# Side-chain replacements in a nanobody against TrmB

The target is the sugar-specific transcriptional regulator TrmB from Haloferacales.

Target sequence: MVTTHADAANTPDAAAAEVDAETPMTQLPDGVSSPRAKLVYLYLATHGAVCEDALCDGLSMKRISLYSILKTLREAGHVEKLDGRYALV

Starting nanobody, numbered sequentially along the chain: EVQLVESGGGVVQPGGSLRLSCAASGFSVRIYGAYWYRQAAGIERELIASIIGEDKITYVDSVKGRFTISRDNSENTMYLQMNSLRAEDTGLYYCAAIIIFLEDLKNIGMYWGQGTLVTVSS

Computed backbone of the complex, before any changes:
């Protein structure tokens, strides 16, 4: 009888996806320069795909301001709109 | 540079309480968004509580009514009060924060702590 090696699990580091040594931080892409655009981007990074109303309410932002920011982020390729929800690309 | 340091984790019996703290270091910083994540063994990390901006607070259903997130910018610290703890609350708890630098308001970033272990066992 021949015993085979397990083609076993990969590295054990999957449990610390975004946490590492000292001060891990989320990277913001180029072209996300205004404070409000950074907040919209980070909101989507933390809350996932959300509708416009959720963004307005969550960030206490006027709809017309949010629309302008979302348009800029979409034109820059960082945000997509699918089925009435916005998400990071 | 900003560091987030969690504290307050430990071993507690079911029905017990713990208060987690997460202190942000750095000059002239303000916590704009505060987040607590939980990761149980073998499960992907999940967001369980958030507070952003003035006081927009969200909880996942499994902790709603039992956990309370709060933020104190005078001490650059965020908290998670955990009551009525259950065995399924066992896991690593990570804080994360959206930090605004008061001397350069264009400088906004999101930072993560290293995690603190909470064990709920009889």
């Amino acid at each position: 009888m021949v015993t085979t090696h397990a083609d076993a699990a990969n590295t054990p580091d999957a449990a610390a996806a975004e946490v590492d040594a000292e001060t891990p931080m989320t990277q913001l892409p180029d072209g996300v320069s205004s404070p409000r655009a950074k907040l919209v981007y980070l909101y989507l990074a933390t809350h996932g795909a959300v509708c416009e109303d959720a963004l307005c309410d969550g960030l206490s932002m006027k709809r017309i301001s949010l629309y302008s920011i979302l348009k800029t982020l979409r034109e820059a390729g960082h945000v997509e709109k699918l089925d009435g929800r916005y998400a990071l690309v | 540079e900003v560091q987030l340091v969690e504290s307050g984790g430990g071993v507690v019996q079911p029905g017990g309480s713990l208060r987690l703290s997460c202190a942000a270091s750095g000059f002239s910083v303000r916590i704009y968004g505060a987040y607590w994540y939980r990761q149980a063994a073998g499960i992907e990390r999940e967001l369980i509580a958030s507070i952003i901006g003035e006081d927009k607070i969200t909880y996942v259903d499994s902790v709603k009514g039992r956990f309370t997130i709060s933020r104190d910018n005078s001490e650059n610290t965020m908290y998670l009060q955990m009551n009525s703890l259950r065995a399924e609350d066992t896991g690593l708890y990570y804080c994360a924060a959206i930090i605004i630098f008061l001397e350069d308001l264009k400088n906004i970033g999101m930072y993560w702590g290293q995690g603190t272990l909470v064990t709920v066992s009889s």

All structures and binding outcomes here come from prediction rather than measurement.

1. The first replacement is I108Y, in the binder's CDR3, where isoleucine rests against target residues P35, K38 and L39. It is predicted to be unfavorable for binding. The variant has no reliable pose, so its contacts are unknown, but a tyrosine ring may be too bulky for this stretch of helix. The starting design remains the parent sequence, the best so far and the basis for the next step.

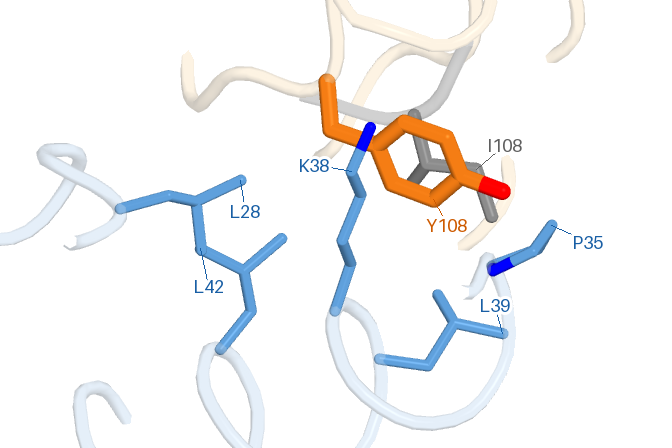
I108Y beside target P35, K38 and L39, with the old side chain in gray, the new one in orange and target residues in blue. Dashes in these pictures mark polar contacts in a single prediction; only those that persist from model to model count as bonds in the text.

2. This step combines I52W, I98R and I108V. In the parent sequence, I52 of CDR2 touches target Y43 and L59, I98 of CDR3 touches target L42, and I108 covers target P35, K38 and L39. The combination is expected to weaken binding and is dropped. No dependable complex emerges. Placing a charge beside a leucine could be costly, but the three effects cannot be separated.

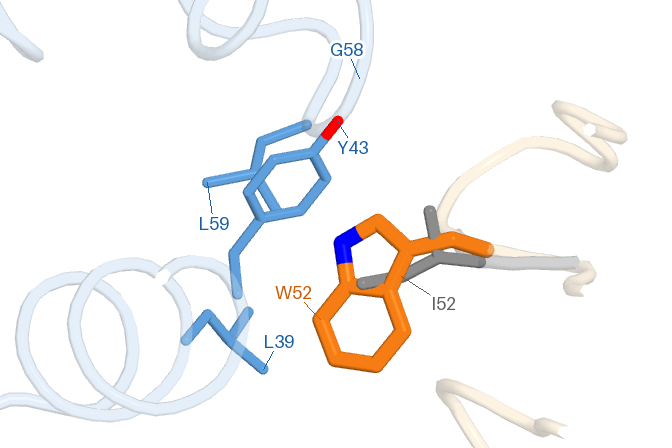
I52W near target L39, Y43, G58 and L59, with the variant overlaid on the parent's pose.

3. K56T replaces a CDR2 lysine that lies against target D57 and G58 and forms a salt bridge with D57. The predicted outcome is a loss of affinity, so lysine stays. The variant cannot be placed with confidence. Threonine gives up the charge, and its short, branched side chain may be unable to make other polar contacts in return.

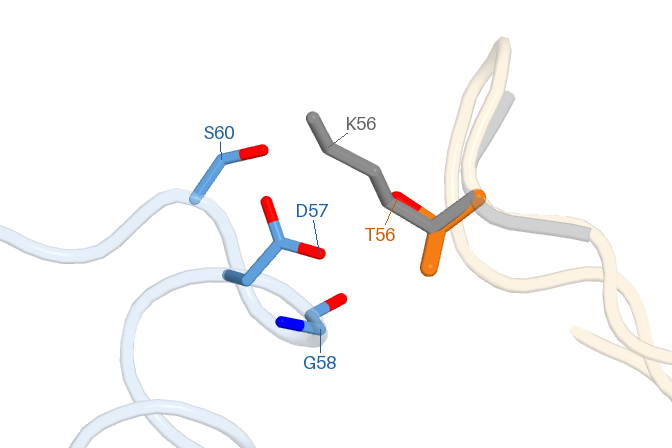
K56T near target D57, G58 and S60, with the variant overlaid on the parent's pose.

4. I98W puts tryptophan where the binder's isoleucine meets target L42. This variant is a weaker predicted binder than the parent sequence and is set aside. Its position on the target is uncertain. Since both side chains are hydrophobic, size or shape is the likelier difficulty.

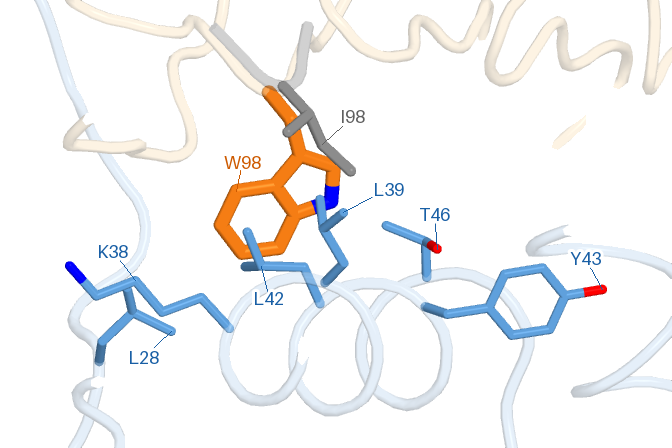
I98W among target L39, L42, Y43 and T46, with the variant overlaid on the parent's pose.

5. K106F, I108W and Y111D alter CDR3 together. The backbone of K106 hydrogen-bonds to target K38, I108 contacts target P35, K38 and L39, and Y111 lies on target M25. Put simply, the binder is predicted to hold the target less tightly, and none of the three is kept. There is no trustworthy pose to inspect. Crowding at position 108 would agree with step 1, although either other replacement could contribute.

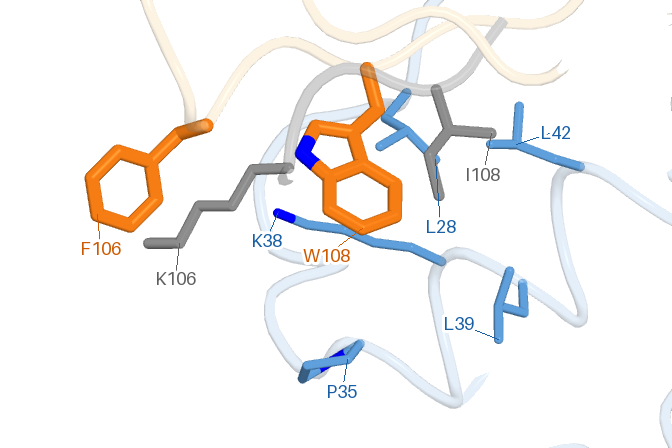
I108W and K106F beside target L28, P35, K38, L39 and L42.

6. I52N introduces a polar amide where isoleucine touches target Y43 and L59. It weakens predicted binding, and the parent sequence stands. The modelling settles on no clear arrangement. Asparagine is close to isoleucine in size, so the result suggests that these target residues prefer a nonpolar neighbor.

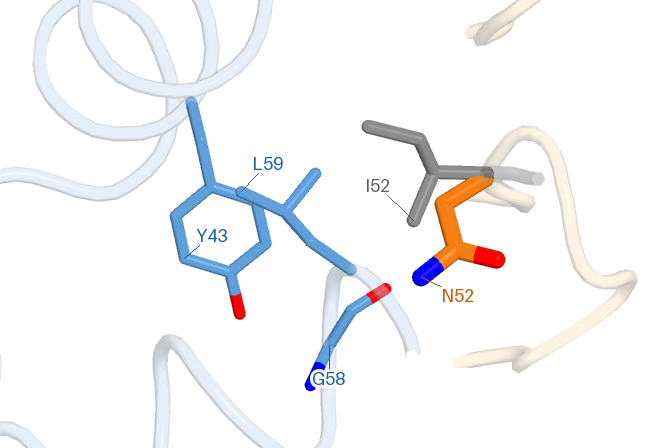
I52N near target Y43, G58 and L59, with the variant overlaid on the parent's pose.

7. Y32L exchanges a CDR1 tyrosine that leans on target L39. The replacement is computed to be unfavorable for binding and is discarded. No new contacts can be assigned reliably. Leucine is chemically suited to meet another leucine, so what is missing may be the reach or flat face of the ring.

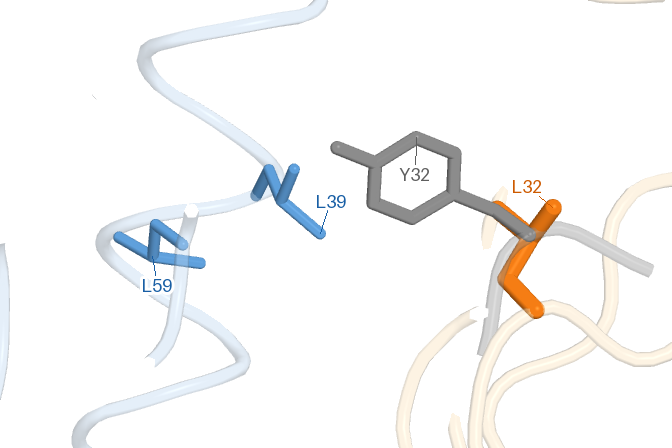
Y32L beside target L39 and L59.

8. I52F places an aromatic ring at the binder position facing target Y43 and L59. It is expected to improve binding. Phenylalanine keeps both contacts and also reaches target L39, probably covering more hydrophobic surface. This fits the nonpolar preference inferred in step 6; the tryptophan of step 2 came with other changes and sets no firm size limit. I52F enters the parent sequence.

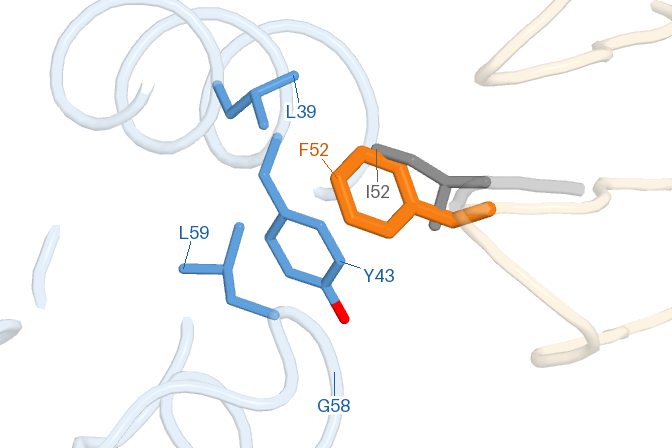
I52F beside target L39, Y43, G58 and L59.

9. Y35I shortens a CDR1 side chain that touches target T46 and H47. The prediction is a gain of affinity. Isoleucine retains only the T46 contact, but its neighbors engage: binder Y37 hydrogen-bonds to the backbone of target T46, and binder L47 and F52 now touch that threonine, while binder M110 loses touch with it. The smaller residue plausibly lets the surrounding surface fit more closely. Y35I is carried forward with I52F.

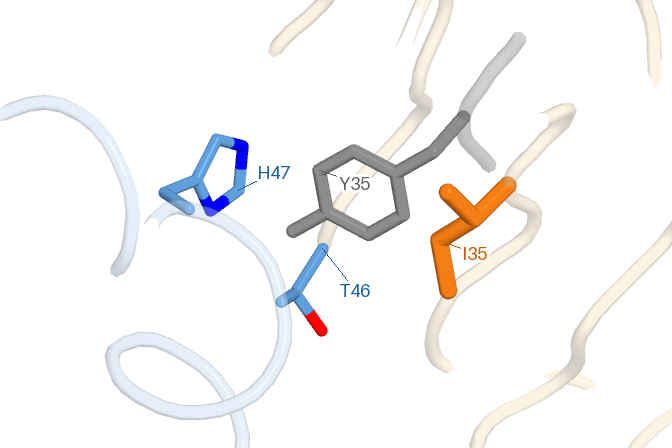
Y35I beside target T46 and H47.

10. Y111K substitutes lysine for the CDR3 ring lying on target M25. The resulting binder is predicted to be weaker than the parent sequence, so tyrosine is retained. Lysine still meets M25, but the pose shifts. Target T46 gains packing from binder Y37 and M110 and loses it from L47 and F52, while binder K56 no longer rests on target D57. A flexible, charged chain may steady this arrangement less well than a ring.

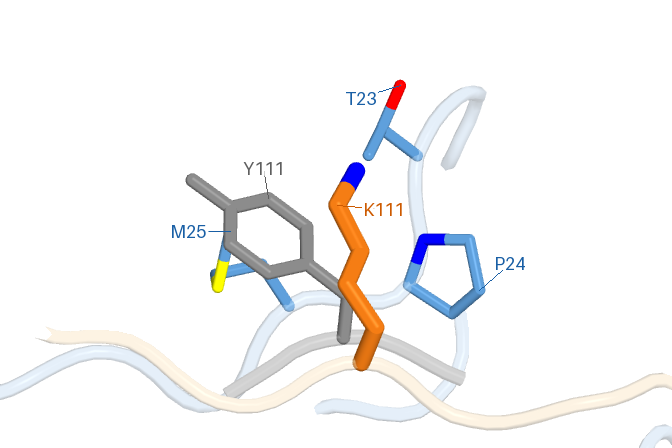
Y111K beside target T23, P24 and M25.

11. S50T, M110D and Y111F are made together. Binder S50 hydrogen-bonds to target H47, and Y111 touches target M25. Binder M110 pairs its backbone with that of target T26 and lies against T26 and L42. In short, the modelled binder holds on far less tightly, and the set is rejected. No credible pose is found. An aspartate beside the nonpolar L42 is a reasonable suspect, though this step does not isolate it.

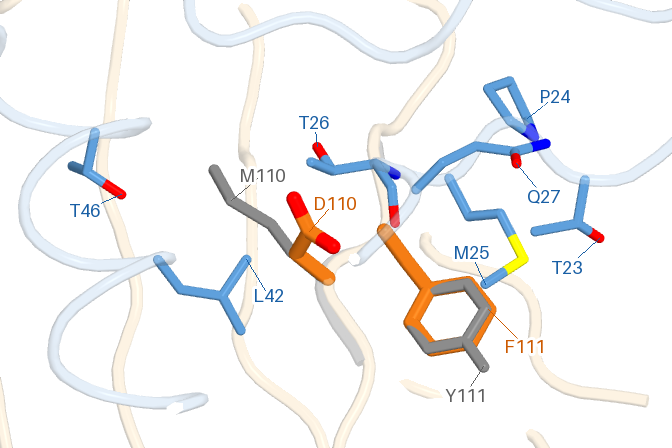
M110D and Y111F near target M25, T26, L42 and T46, with the variant overlaid on the parent's pose.

12. K106S trims a CDR3 lysine that touches target P35 and hydrogen-bonds through its backbone to target K38. It leaves predicted binding about unchanged. Serine makes both contacts, which suggests that the length and charge of lysine add little here. The parent sequence keeps K106 at this step.

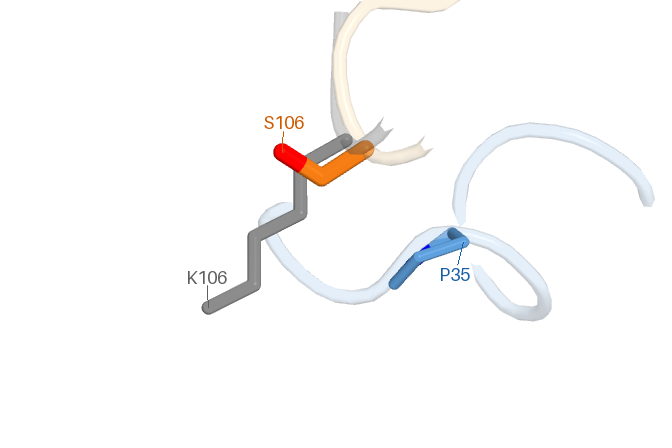
K106S beside target P35.

13. F52G removes the binder ring that, in the current parent sequence, contacts target Y43, T46 and H47. The replacement is predicted to be strongly unfavorable for binding. The nanobody adopts a different pose, in which glycine only grazes target L39. Lost hydrophobic packing is the likely cause, perhaps compounded by a more flexible CDR2 backbone. Phenylalanine stays.

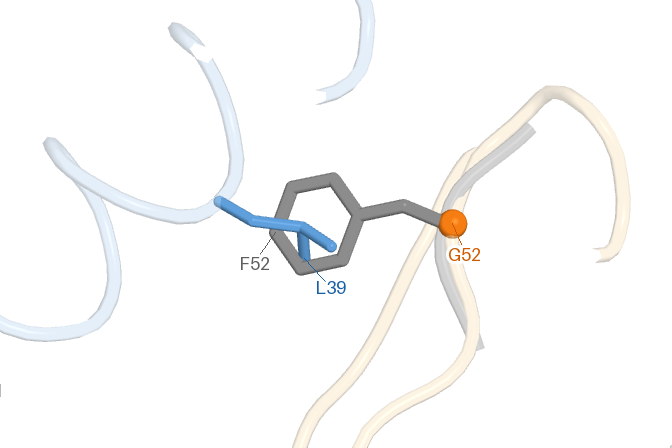
F52G near target L39, with the parent binder overlaid on the new pose.

14. This step joins K56N, K106S and M110L. Binder K56 now rests on target D57 and G58 without its original salt bridge, K106 contacts target P35 and K38, and M110 contacts target T26 and L42. The combination is expected to improve binding. N56 touches target G58 and hydrogen-bonds to S60 and to the backbones of D57 and G58. S106 keeps the bond to K38 but leaves P35. L110 preserves the contacts of methionine and adds target T46, which binder L47 and F52 release; binder W112 also loses contact with target M25. As K106S alone is neutral, the gain probably comes from position 56, position 110 or both. The amide may supply bonds that threonine could not in step 3. All three replacements join the parent sequence.

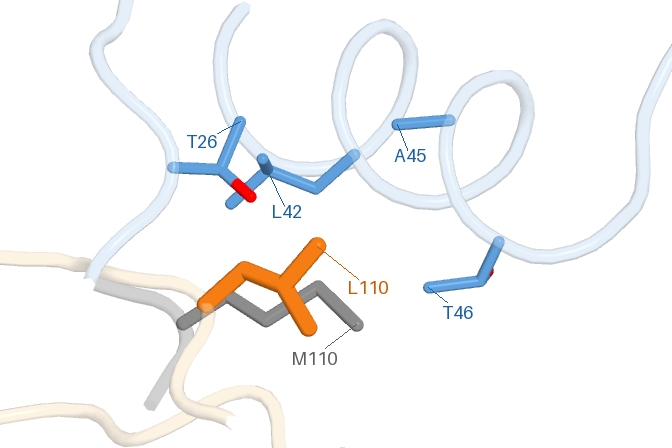
M110L beside target T26, L42, A45 and T46.

15. Y32R, I35L and I108L change three binder contacts: Y32 with target L39 and L59, I35 with target T46, and I108 with target P35, K38 and L39. The computed outcome is a loss of affinity, and the parent sequence stands. Both leucines keep the same partners, while arginine touches L59 and bonds to its backbone but leaves L39. The pose shifts, bringing binder Y111 against target T23 and breaking the hydrogen bonds from binder Y37 and N56 to the target backbone. These losses may explain the result, but no single replacement can be blamed.

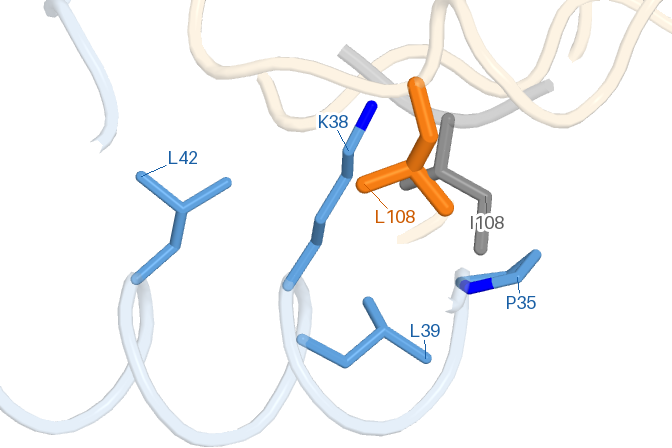
I108L near target P35, K38, L39 and L42, with the parent binder overlaid on the new pose.

16. I35L, F52S and S106T act where binder I35 meets target T46, F52 meets target Y43 and H47, and the S106 backbone bonds to target K38. The variant is a far weaker predicted binder than the parent sequence and is not kept. L35 and T106 preserve the old contacts, with T106 adding target P35. S52 trades the ring's packing for a hydrogen bond to the backbone of target G58. In the shifted pose, binder E54 reaches target S60 and binder N56 loses G58. Steps 6 and 13 make position 52 the leading suspect.

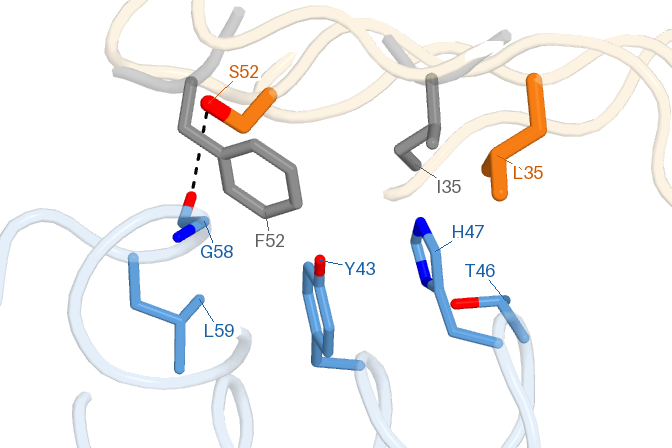
F52S and I35L beside target Y43, T46, H47, G58 and L59.

17. I108A leaves a methyl group where the binder's isoleucine covers target P35, K38 and L39. Put simply, the binder is predicted to stick far less tightly, so isoleucine stays. Alanine only brushes target L28, K38 and L42. Binder L4 and Y111 gain contacts with target T23, while binder N56 loses its bond to the backbone of target G58. Taken with step 1, this suggests a site that alanine underfills and tyrosine overfills.

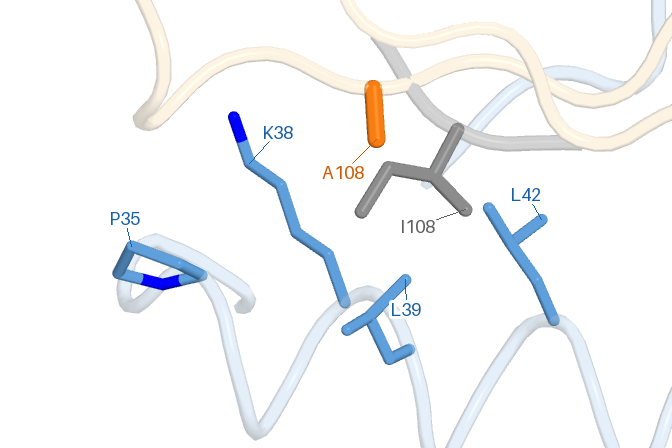
I108A beside target P35, K38, L39 and L42.

The best design is the product of step 14, carrying Y35I, I52F, K56N, K106S and M110L. Its predicted binding is far better than that of the starting nanobody, and its interface is modelled with moderate confidence.

Final sequence: EVQLVESGGGVVQPGGSLRLSCAASGFSVRIYGAIWYRQAAGIERELIASIFGEDNITYVDSVKGRFTISRDNSENTMYLQMNSLRAEDTGLYYCAAIIIFLEDLSNIGLYWGQGTLVTVSS

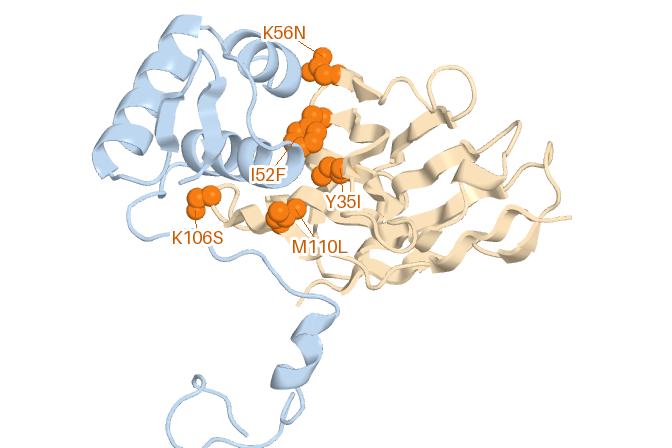
The final complex, with the target in pale blue, the binder in pale orange and side chains that differ from the start as orange spheres.

Against this target, the predictions favor hydrophobic side chains of closely matched size along the helices. Binder position 52 does best with phenylalanine against target Y43 and H47, and position 108 with isoleucine against target P35, K38 and L39. Medium aliphatic residues at binder positions 35, 98 and 110 cover target L42 and T46. Tyrosine is favored at binder position 32, against target L39 and L59, and at 111, against target M25.

Hydrogen bonds complete the modelled interface. Binder Y37 and S50 engage target T46 and H47, and an amide at position 56 suits target D57, G58 and S60. The backbones of binder L110 and W112 pair with the target loop at T26 and P24. Position 106 also bonds through its backbone and accepts either lysine or serine.

The predictions argue against small or polar residues at 52, large rings at 35, 98 or 108, and alanine at 108. They also disfavor leucine at 32, threonine at 56 and lysine at 111. Charges at 98 or 110, beside target L42, appear best avoided, although that evidence comes only from combined replacements.